The starting design is a 65-residue minibinder with two helices joined by a loop. It sits against a largely helical surface of its target, an HTH iclR-type domain-containing protein from a Clostridiales bacterium.

Target sequence: MGDPISLTASQIRYLLTMKDLDHEGIGVRGIKVASALGFSRPSVHTMLNTFREMGLIRKDDYGIARFTDLGLEIVTRYSCYYQSLIRVLAAYFPPDEHLQAAVYAFMAEIPENRLKALACGYQKAAQRPN

Starting design: PLPRLSAVRNADELRRYGERGLAYLRDEPLPDPDEMDPEEFEDLLEAGMALFAYIYSRIARRRAA

A model of the two together, with the target as the first chain:
């Protein structure tokens, strides 16, 4: 069971991007996040502080951000939901940045248990014989 | 019960359709997908698609304009 979490679309985009950048769990620097997302360094710094206050990351003495156990658990679940949704929805919508943005916003609109149910349900529907 | 997405004729109908989908998705309790009867399963998928279509249309319209 995961914690009930209310994440915004922007927060989901950040967390999933940070997970993709975090090679072998050594952490990620804010400048890499800013470069990957095309955001300013102050904006990234503000968001990383929000994640730290939420208990999702910690920073070391060198400014490297690492997921906490809670943060890694949540982002791993949300990464799975995202991949399940994007794979199914790409059959119905152009697979572009609009689809990605819509999936982030969709994931932010509903409680996680519903999101899990939908991700599982769409995956099953895509695998059903005719 | 949600109307099918194909019955949507304009932006206002799509908004209402998406809002009804959202209300359904927030209803508690919701059984595990493995334990849903076929009608509940279809309602779940329809609600998700209704909300997603609304969200997508707003994002795509904003970029296209």
């Amino acid at each position: 069971m995961g914690d009930p979490i209310s994440l915004t679309a922007s927060q989901i985009r950040y967390l999933l991007t940070m997970k993709d950048l975090d090679h072998e769990g050594i952490g990620v620097r804010g400048i890499k996040v800013a470069s990957a997302l095309g955001f300013s360094r102050p904006s990234v710094h503000t968001m990383l502080n929000t994640f730290r206050e939420m208990g999702l990351i910690r920073k070391d003495d060198y400014g490297i951000a690492r997921f906490t156990d809670l943060g890694l658990e949540i982002v791993t679940r949300y990464s799975c939901y995202y991949q399940s949704l994007i794979r199914v929805l790409a059959a119905y919508f152009p697979p572009d940045e609009h689809l990605q943005a819509a999936v982030y916003a969709f994931m932010a609109e509903i409680p996680e248990n519903r999101l899990k149910a939908l991700a599982c349900g769409y995956q099953k529907a895509a695998q059903r014989p005719n | 019960p949600l109307p099918r997405l194909s019955a949507v004729r304009n932006a206002d109908e799509l908004r209402r359709y998406g809002e009804r989908g959202l209300a359904y998705l927030r209803d508690e309790p919701l059984p595990d997908p493995d334990e849903m009867d076929p009608e509940e399963f279809e309602d779940l998928l329809e609600a998700g698609m209704a909300l997603f279509a609304y969200i997508y249309s707003r994002i795509a319209r904003r970029r296209a304009a």

The binder's second helix lays Met49, Phe52, Ile55, Tyr56 and Ile59 along a mostly nonpolar patch that includes target Leu89, Phe93, Ala102 and Phe106. Its first helix and loop reach target Glu109 and Arg114. Every mutation is in the binder, and residues numbered above 65 belong to the target. The structures and binding changes are a computer model's predictions for each variant, not measurements.

## Trial 1

Mutating glutamate 28 to alanine and isoleucine 55 to tryptophan renders the binder far less potent in predicted binding. Glu28 only grazes the target, whereas Ile55 fits against target Ala102, Ala105 and Phe106. Tryptophan may be too bulky there, but the variant cannot be placed reliably enough to tell.

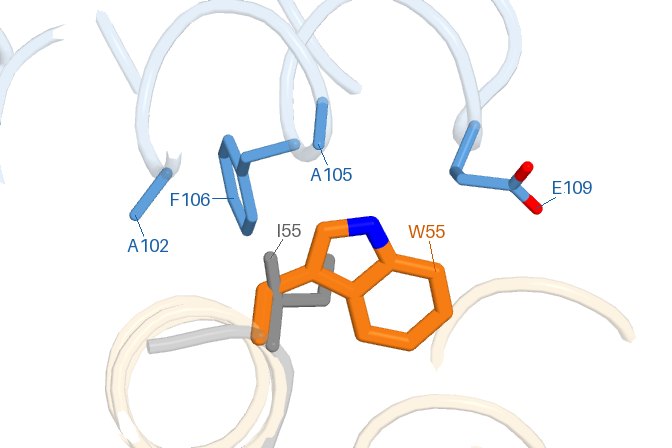
Isoleucine 55 (gray) to tryptophan (orange), with target Ala102, Ala105, Phe106 and Glu109 in blue. Each close-up shows one of several predicted models, with close polar atoms joined by dashes; the description keeps to bonds found in a majority of the models.

## Trial 2

Predicted binding with phenylalanine 41 to arginine, leucine 51 to isoleucine and phenylalanine 52 to tyrosine worsens greatly. No dependable arrangement of the complex emerges. Phe52 normally occupies a hydrophobic pocket, where burying tyrosine's hydroxyl could be costly, though the other mutations may contribute.

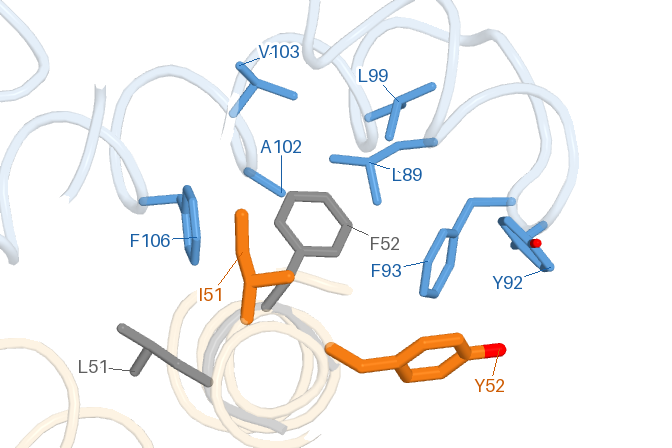
Phenylalanine 52 to tyrosine and leucine 51 to isoleucine, overlaid on the earlier pose, near target Leu89, Phe93 and Phe106.

## Trial 3

The variant with arginine 26 to glutamate, aspartate 34 to glutamate and leucine 45 to phenylalanine is predicted to have lower affinity. Position 26 loses its salt bridge to target Glu109, as expected from reversing its charge, and position 34 loses its bridge to Lys124. Phe45 reaches target Tyr92, apparently without compensating.

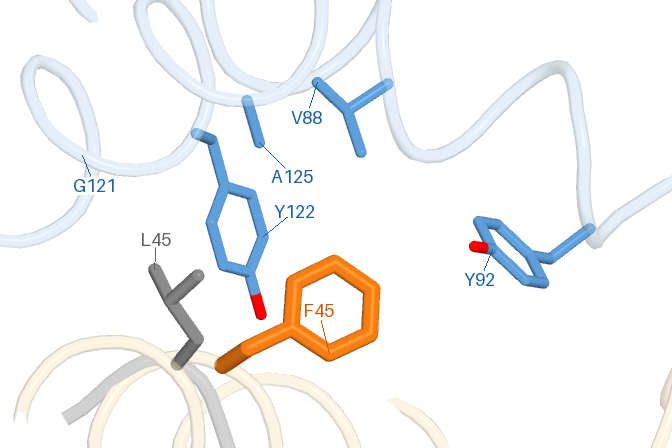
Leucine 45 to phenylalanine, beside target Tyr92, Gly121 and Tyr122.

## Trial 4

Owing to isoleucine 59 to glutamine and arginine 63 to glutamine, the modelled complex weakens. Gln63 still rests on target His98, but Gln59 gives up His98 and Ala101, keeping only Ala102. A polar amide probably covers these alanines less well than isoleucine does.

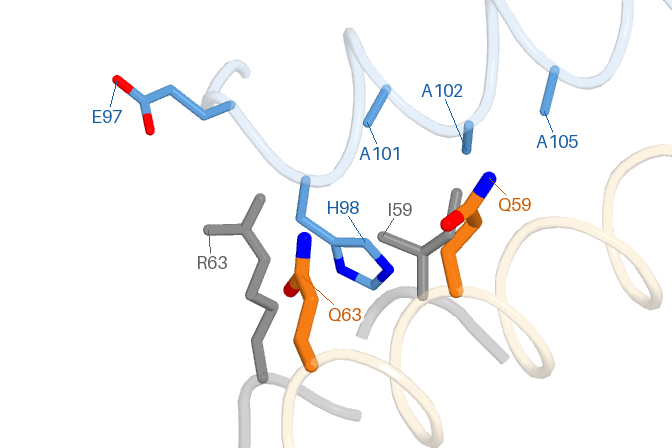
Isoleucine 59 and arginine 63 to glutamine, near target His98, Ala101 and Ala102.

## Trial 5

Changing leucine 25 to lysine and phenylalanine 52 to isoleucine is a predicted loss for binding. Lys25 keeps the backbone hydrogen bond to target Arg114 but leaves Ile110 and Leu118. Ile52 reaches only Leu89 and Phe106, suggesting an underfilled pocket. Binder Arg26 also loses its bonds to Glu109.

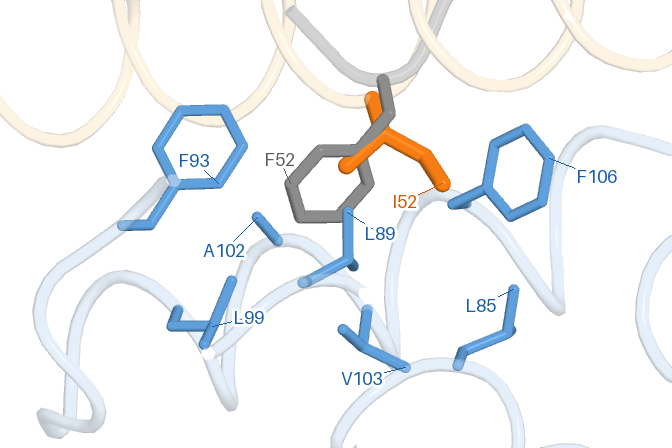
Phenylalanine 52 to isoleucine, among target Leu89, Phe93, Val103 and Phe106.

## Trial 6

With leucine 30 to alanine, leucine 51 to methionine and phenylalanine 52 to tyrosine, the binder is predicted to hold the target far less firmly. Tyr52 loses target Leu99, while binder Tyr56 trades Phe93 for a hydrogen bond to Asp96. Ala30 and Met51 both add contacts, so disturbed packing around the pocket is a plausible cause.

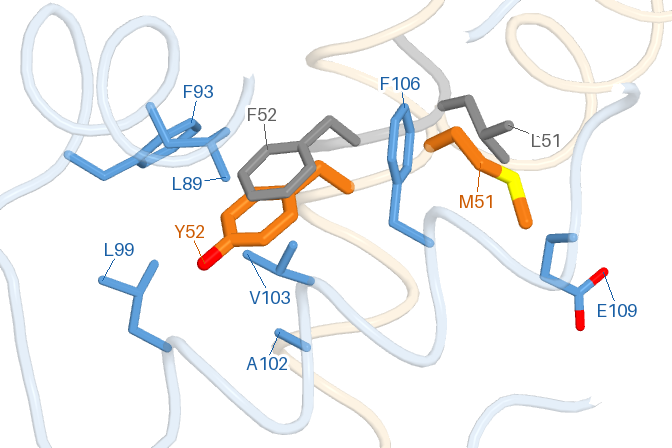
Phenylalanine 52 to tyrosine and leucine 51 to methionine, near target Phe93, Leu99, Phe106 and Glu109.

## Trial 7

Mutating glutamate 13 to glutamine and alanine 50 to valine renders the binder more potent in predicted binding. Neither position touches the target consistently, before or after, so their contacts do not explain the gain. Both mutations carry forward in the best design so far.

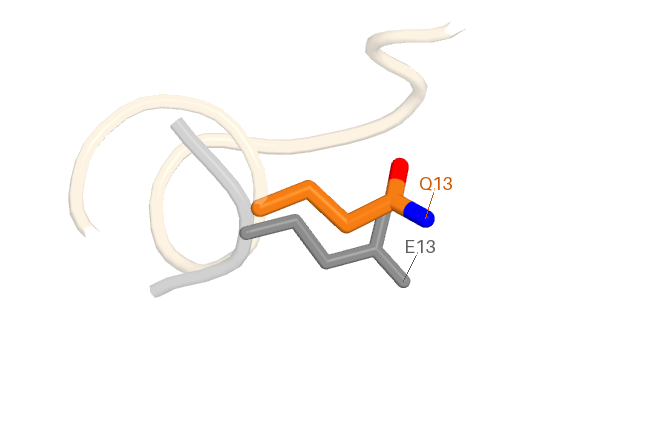
Glutamate 13 to glutamine, with no target residue close enough to draw.

## Trial 8

Predicted binding with leucine 44 to phenylalanine and arginine 63 to alanine improves. In the best design so far, Leu44 lies against target Leu118 alone, whereas Phe44 also covers Arg114 and Ala117. A broad ring suits both nonpolar side chains and arginine's long stem. That packing may outweigh the loss of Arg63's salt bridge to target Glu97. Both mutations are kept.

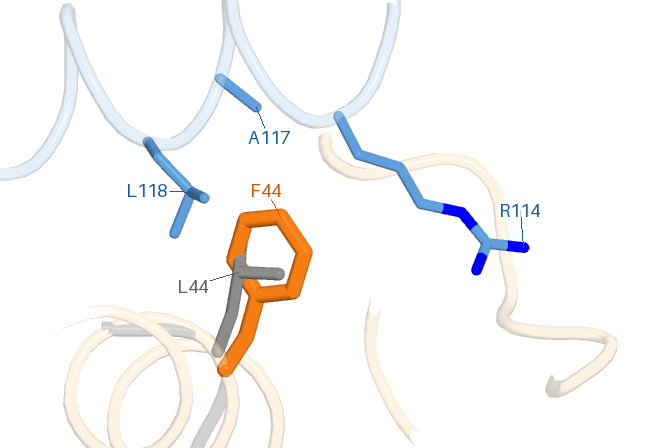
Leucine 44 to phenylalanine, beside target Arg114, Ala117 and Leu118.

## Trial 9

The variant with aspartate 32 to glutamate, leucine 45 to phenylalanine and isoleucine 59 to arginine is predicted to have much lower affinity. Its position on the target is uncertain. Asp32 has no stable contact to lose, so suspicion falls on crowding at position 45, near target Gly121, or charge at position 59.

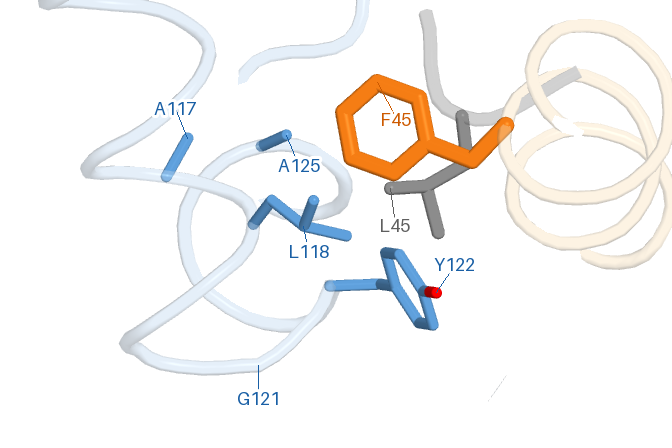
Leucine 45 to phenylalanine, near target Leu118, Gly121 and Tyr122.

## Trial 10

Owing to glutamate 28 to proline and isoleucine 59 to arginine, the modelled complex weakens. Position 28 loses its backbone hydrogen bond to target Arg114, although binder Asp27 and Leu30 form replacements. Arg59 loses target His98, hinting again that a long polar side chain fits this site poorly.

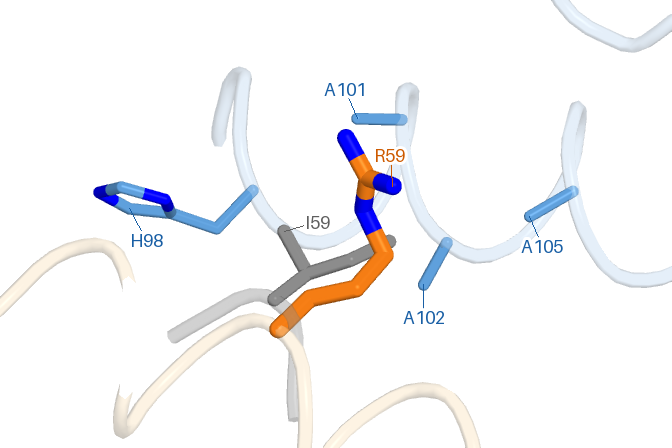
Isoleucine 59 to arginine, near target His98, Ala101 and Ala102.

## Trial 11

Changing proline 33 to alanine and phenylalanine 44 to methionine is a predicted loss for binding. Ala33 no longer rests on target Ala117, and Met44 keeps Ala117 and Leu118 but misses Arg114. Both replacements are nonpolar, which suggests that shape matters here as well as hydrophobicity.

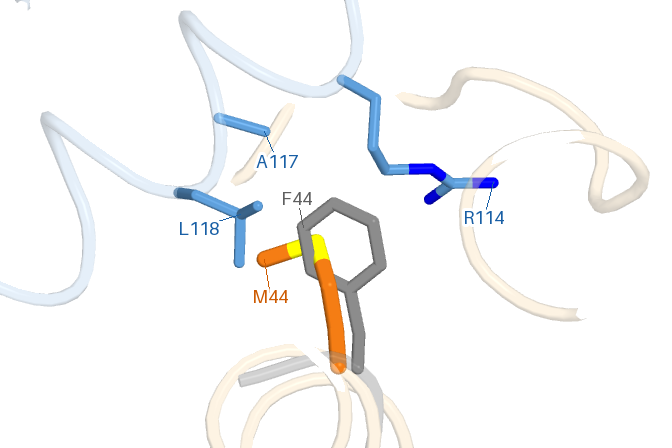
Phenylalanine 44 to methionine, beside target Arg114, Ala117 and Leu118.

## Trial 12

With leucine 22 to glycine and phenylalanine 44 to histidine, the binder is predicted to hold the target far less firmly. Gly22 loses the contact with target Glu109 and may loosen the first helix. His44 hydrogen-bonds to Arg114 but leaves Ala117, so a smaller, polar ring seems a poor substitute.

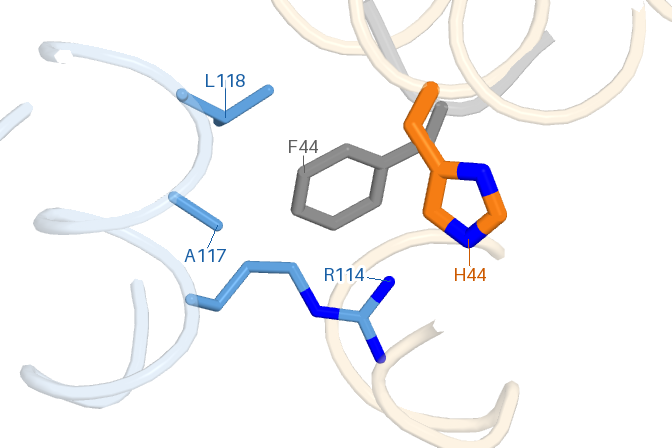
Phenylalanine 44 to histidine, beside target Arg114, Ala117 and Leu118.

## Trial 13

Mutating phenylalanine 41 to serine, isoleucine 55 to leucine and isoleucine 59 to valine renders the binder less potent in predicted binding. Ser41 falls short of target Gly121, and Leu55, branched differently from isoleucine, misses Ala102. Val59 keeps the same partners, making the other two mutations likelier causes.

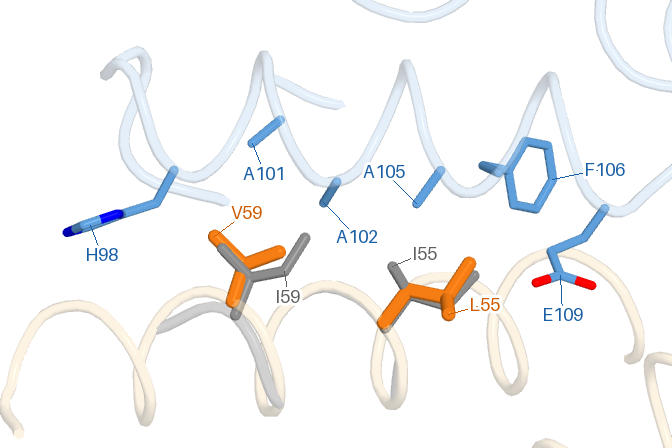
Isoleucine 55 to leucine and isoleucine 59 to valine, along target His98, Ala102 and Phe106.

## Trial 14

Predicted binding with proline 29 to aspartate, glutamate 42 to aspartate and alanine 60 to valine improves. Neither aspartate makes a lasting target contact, and Val60 meets target His98 as alanine does, perhaps covering it better. Binder Arg26 also regains its hydrogen bond to the Glu109 backbone, but the contacts single out no cause. All three mutations join the best design so far.

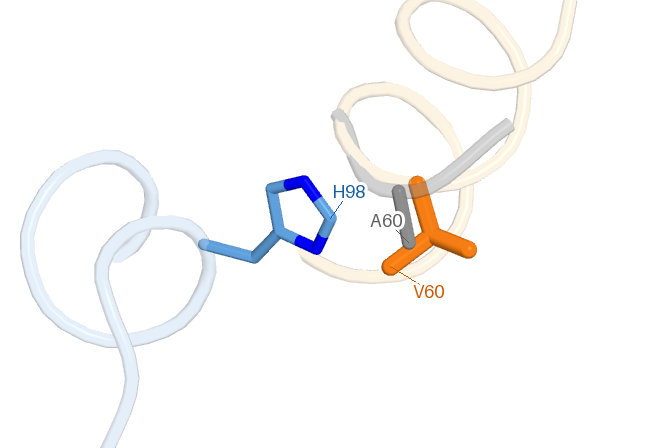
Alanine 60 to valine, beside target His98.

## Trial 15

The variant with leucine 22 to alanine, leucine 25 to alanine and phenylalanine 52 to tyrosine is predicted to have much lower affinity. The short alanines give up packing against target Glu109 and Ile110. Tyr52 keeps the pocket contacts and hydrogen-bonds to the Leu99 backbone, so the trimmed first helix may bear much of the cost.

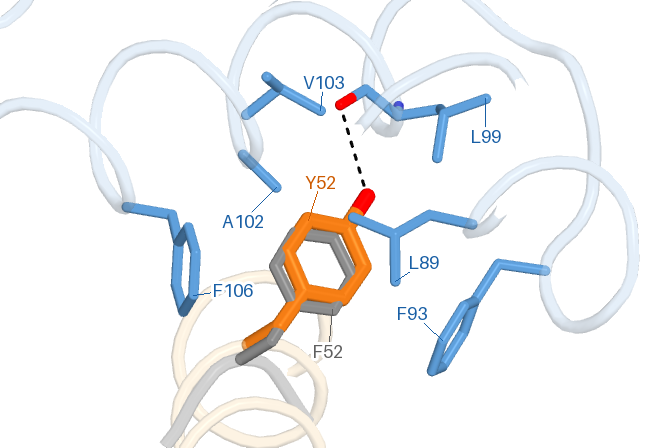
Phenylalanine 52 to tyrosine, among target Phe93, Leu99 and Phe106.

## Trial 16

Owing to phenylalanine 44 to asparagine and phenylalanine 52 to tyrosine, the modelled complex weakens sharply. Asn44 hydrogen-bonds to target Arg114 but abandons Ala117 and Leu118, while Tyr52 again bonds to the Leu99 backbone. Polar groups must shed water to make such bonds, which may be why they fail to repay the lost packing.

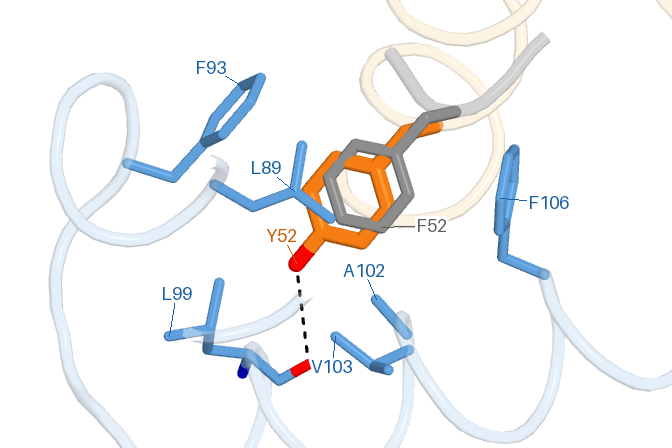
Phenylalanine 52 to tyrosine, among target Leu89, Leu99 and Val103.

## Trial 17

Changing leucine 30 to lysine and isoleucine 55 to valine is a predicted loss for binding. Position 30 exchanges packing against target Arg114 for a backbone hydrogen bond. Val55, one carbon smaller than isoleucine, keeps Ala102 but seems too short to reach Ala105 and Phe106.

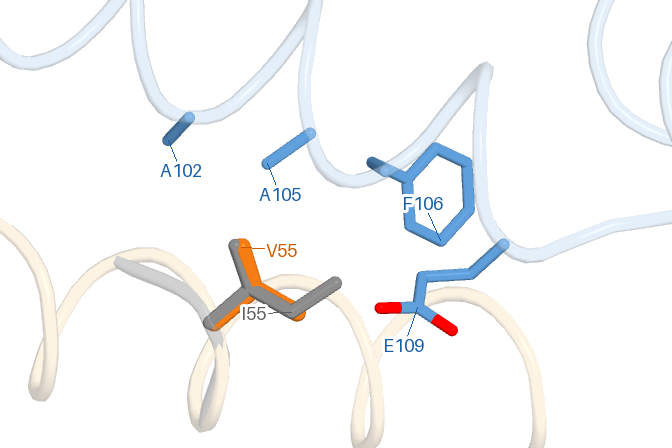
Isoleucine 55 to valine, near target Ala102, Ala105 and Phe106.

## Trial 18

With leucine 30 to proline and tyrosine 56 to glycine, the binder is predicted to hold the target far less firmly. Pro30 still leans on target Arg114. Gly56, however, loses Phe93, His98 and Leu99 and only brushes Ala102. Removing the ring probably leaves a gap, and glycine may also destabilize the helix.

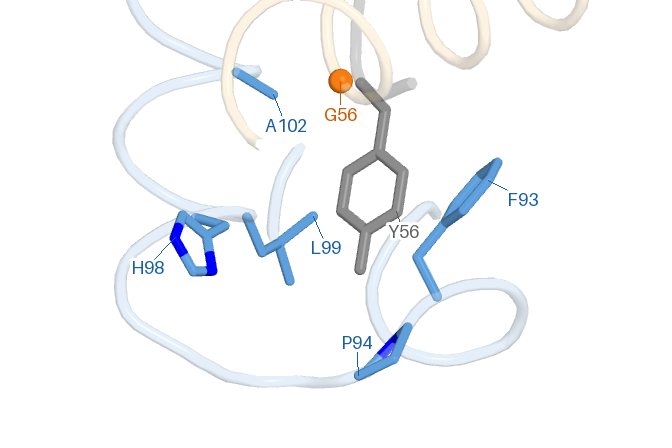
Tyrosine 56 to glycine, near target Phe93, His98, Leu99 and Ala102.

## Trial 19

Mutating leucine 25 to proline and leucine 51 to serine renders the binder far less potent in predicted binding. Pro25 loses target Ile110 and the backbone hydrogen bond to Arg114, while Ser51 leaves Ile110 and scarcely reaches Phe106. Binder Arg26 also parts from Glu109, possibly because proline distorts the first helix.

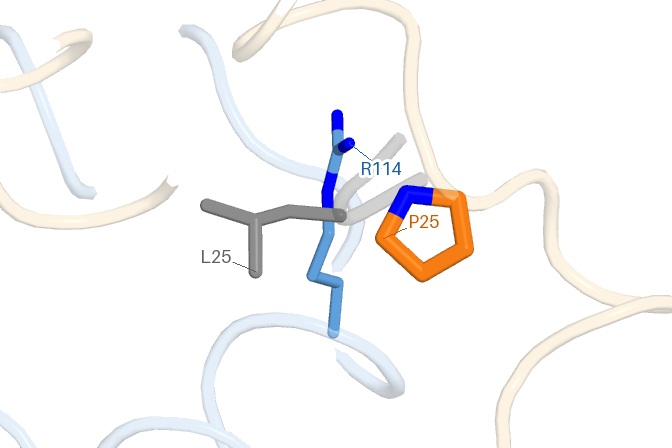
Leucine 25 to proline near target Arg114, with the old binder overlaid on the new pose.

## The final design

The best design overall comes from trial 14 and is predicted to bind far better than the start, with a confidently modelled interface. It carries glutamate 13 to glutamine, proline 29 to aspartate, glutamate 42 to aspartate, leucine 44 to phenylalanine, alanine 50 to valine, alanine 60 to valine and arginine 63 to alanine.

Final sequence: PLPRLSAVRNADQLRRYGERGLAYLRDEDLPDPDEMDPEEFDDFLEAGMVLFAYIYSRIVRRAAA

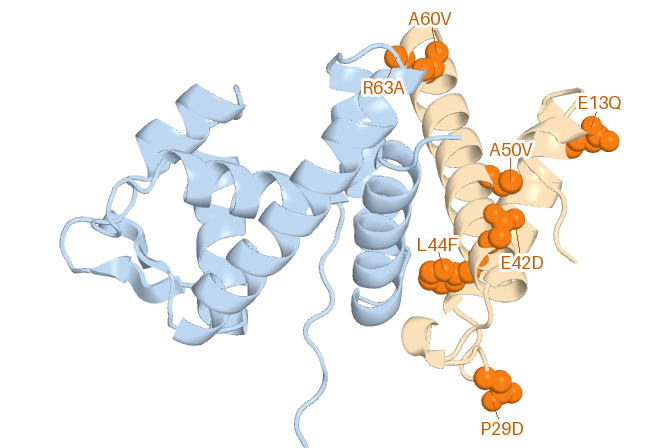
The final complex, with the target pale blue, the binder pale orange and side chains that differ from the start as orange spheres.

## What this target wants

Every trial combines mutations, so preferences at single positions are inferences. The predictions favor a helix with a hydrophobic face centred on Phe52, in the pocket formed by target Leu89, Phe93, Leu99, Ala102, Val103 and Phe106, with the ring of Tyr56 alongside. Isoleucines at 55 and 59 suit the target's alanine-rich stretch, and Leu51 covers Phe106 and Ile110.

Toward the start of that helix, they favor a broad nonpolar ring at 44 against target Arg114, Ala117 and Leu118, with Phe41 and Leu45 over Gly121. On the first helix, they favor leucines at 22 and 25 and a positive Arg26 facing target Glu109, while nearby backbone groups hydrogen-bond to Arg114.

The predictions disfavor tyrosine or isoleucine at 52, a different size or branching at 55, phenylalanine at 45, polar side chains at 44 and 59, and glycine or proline at helical contact positions. Above all, they favor keeping close nonpolar packing over trading it for a new hydrogen bond.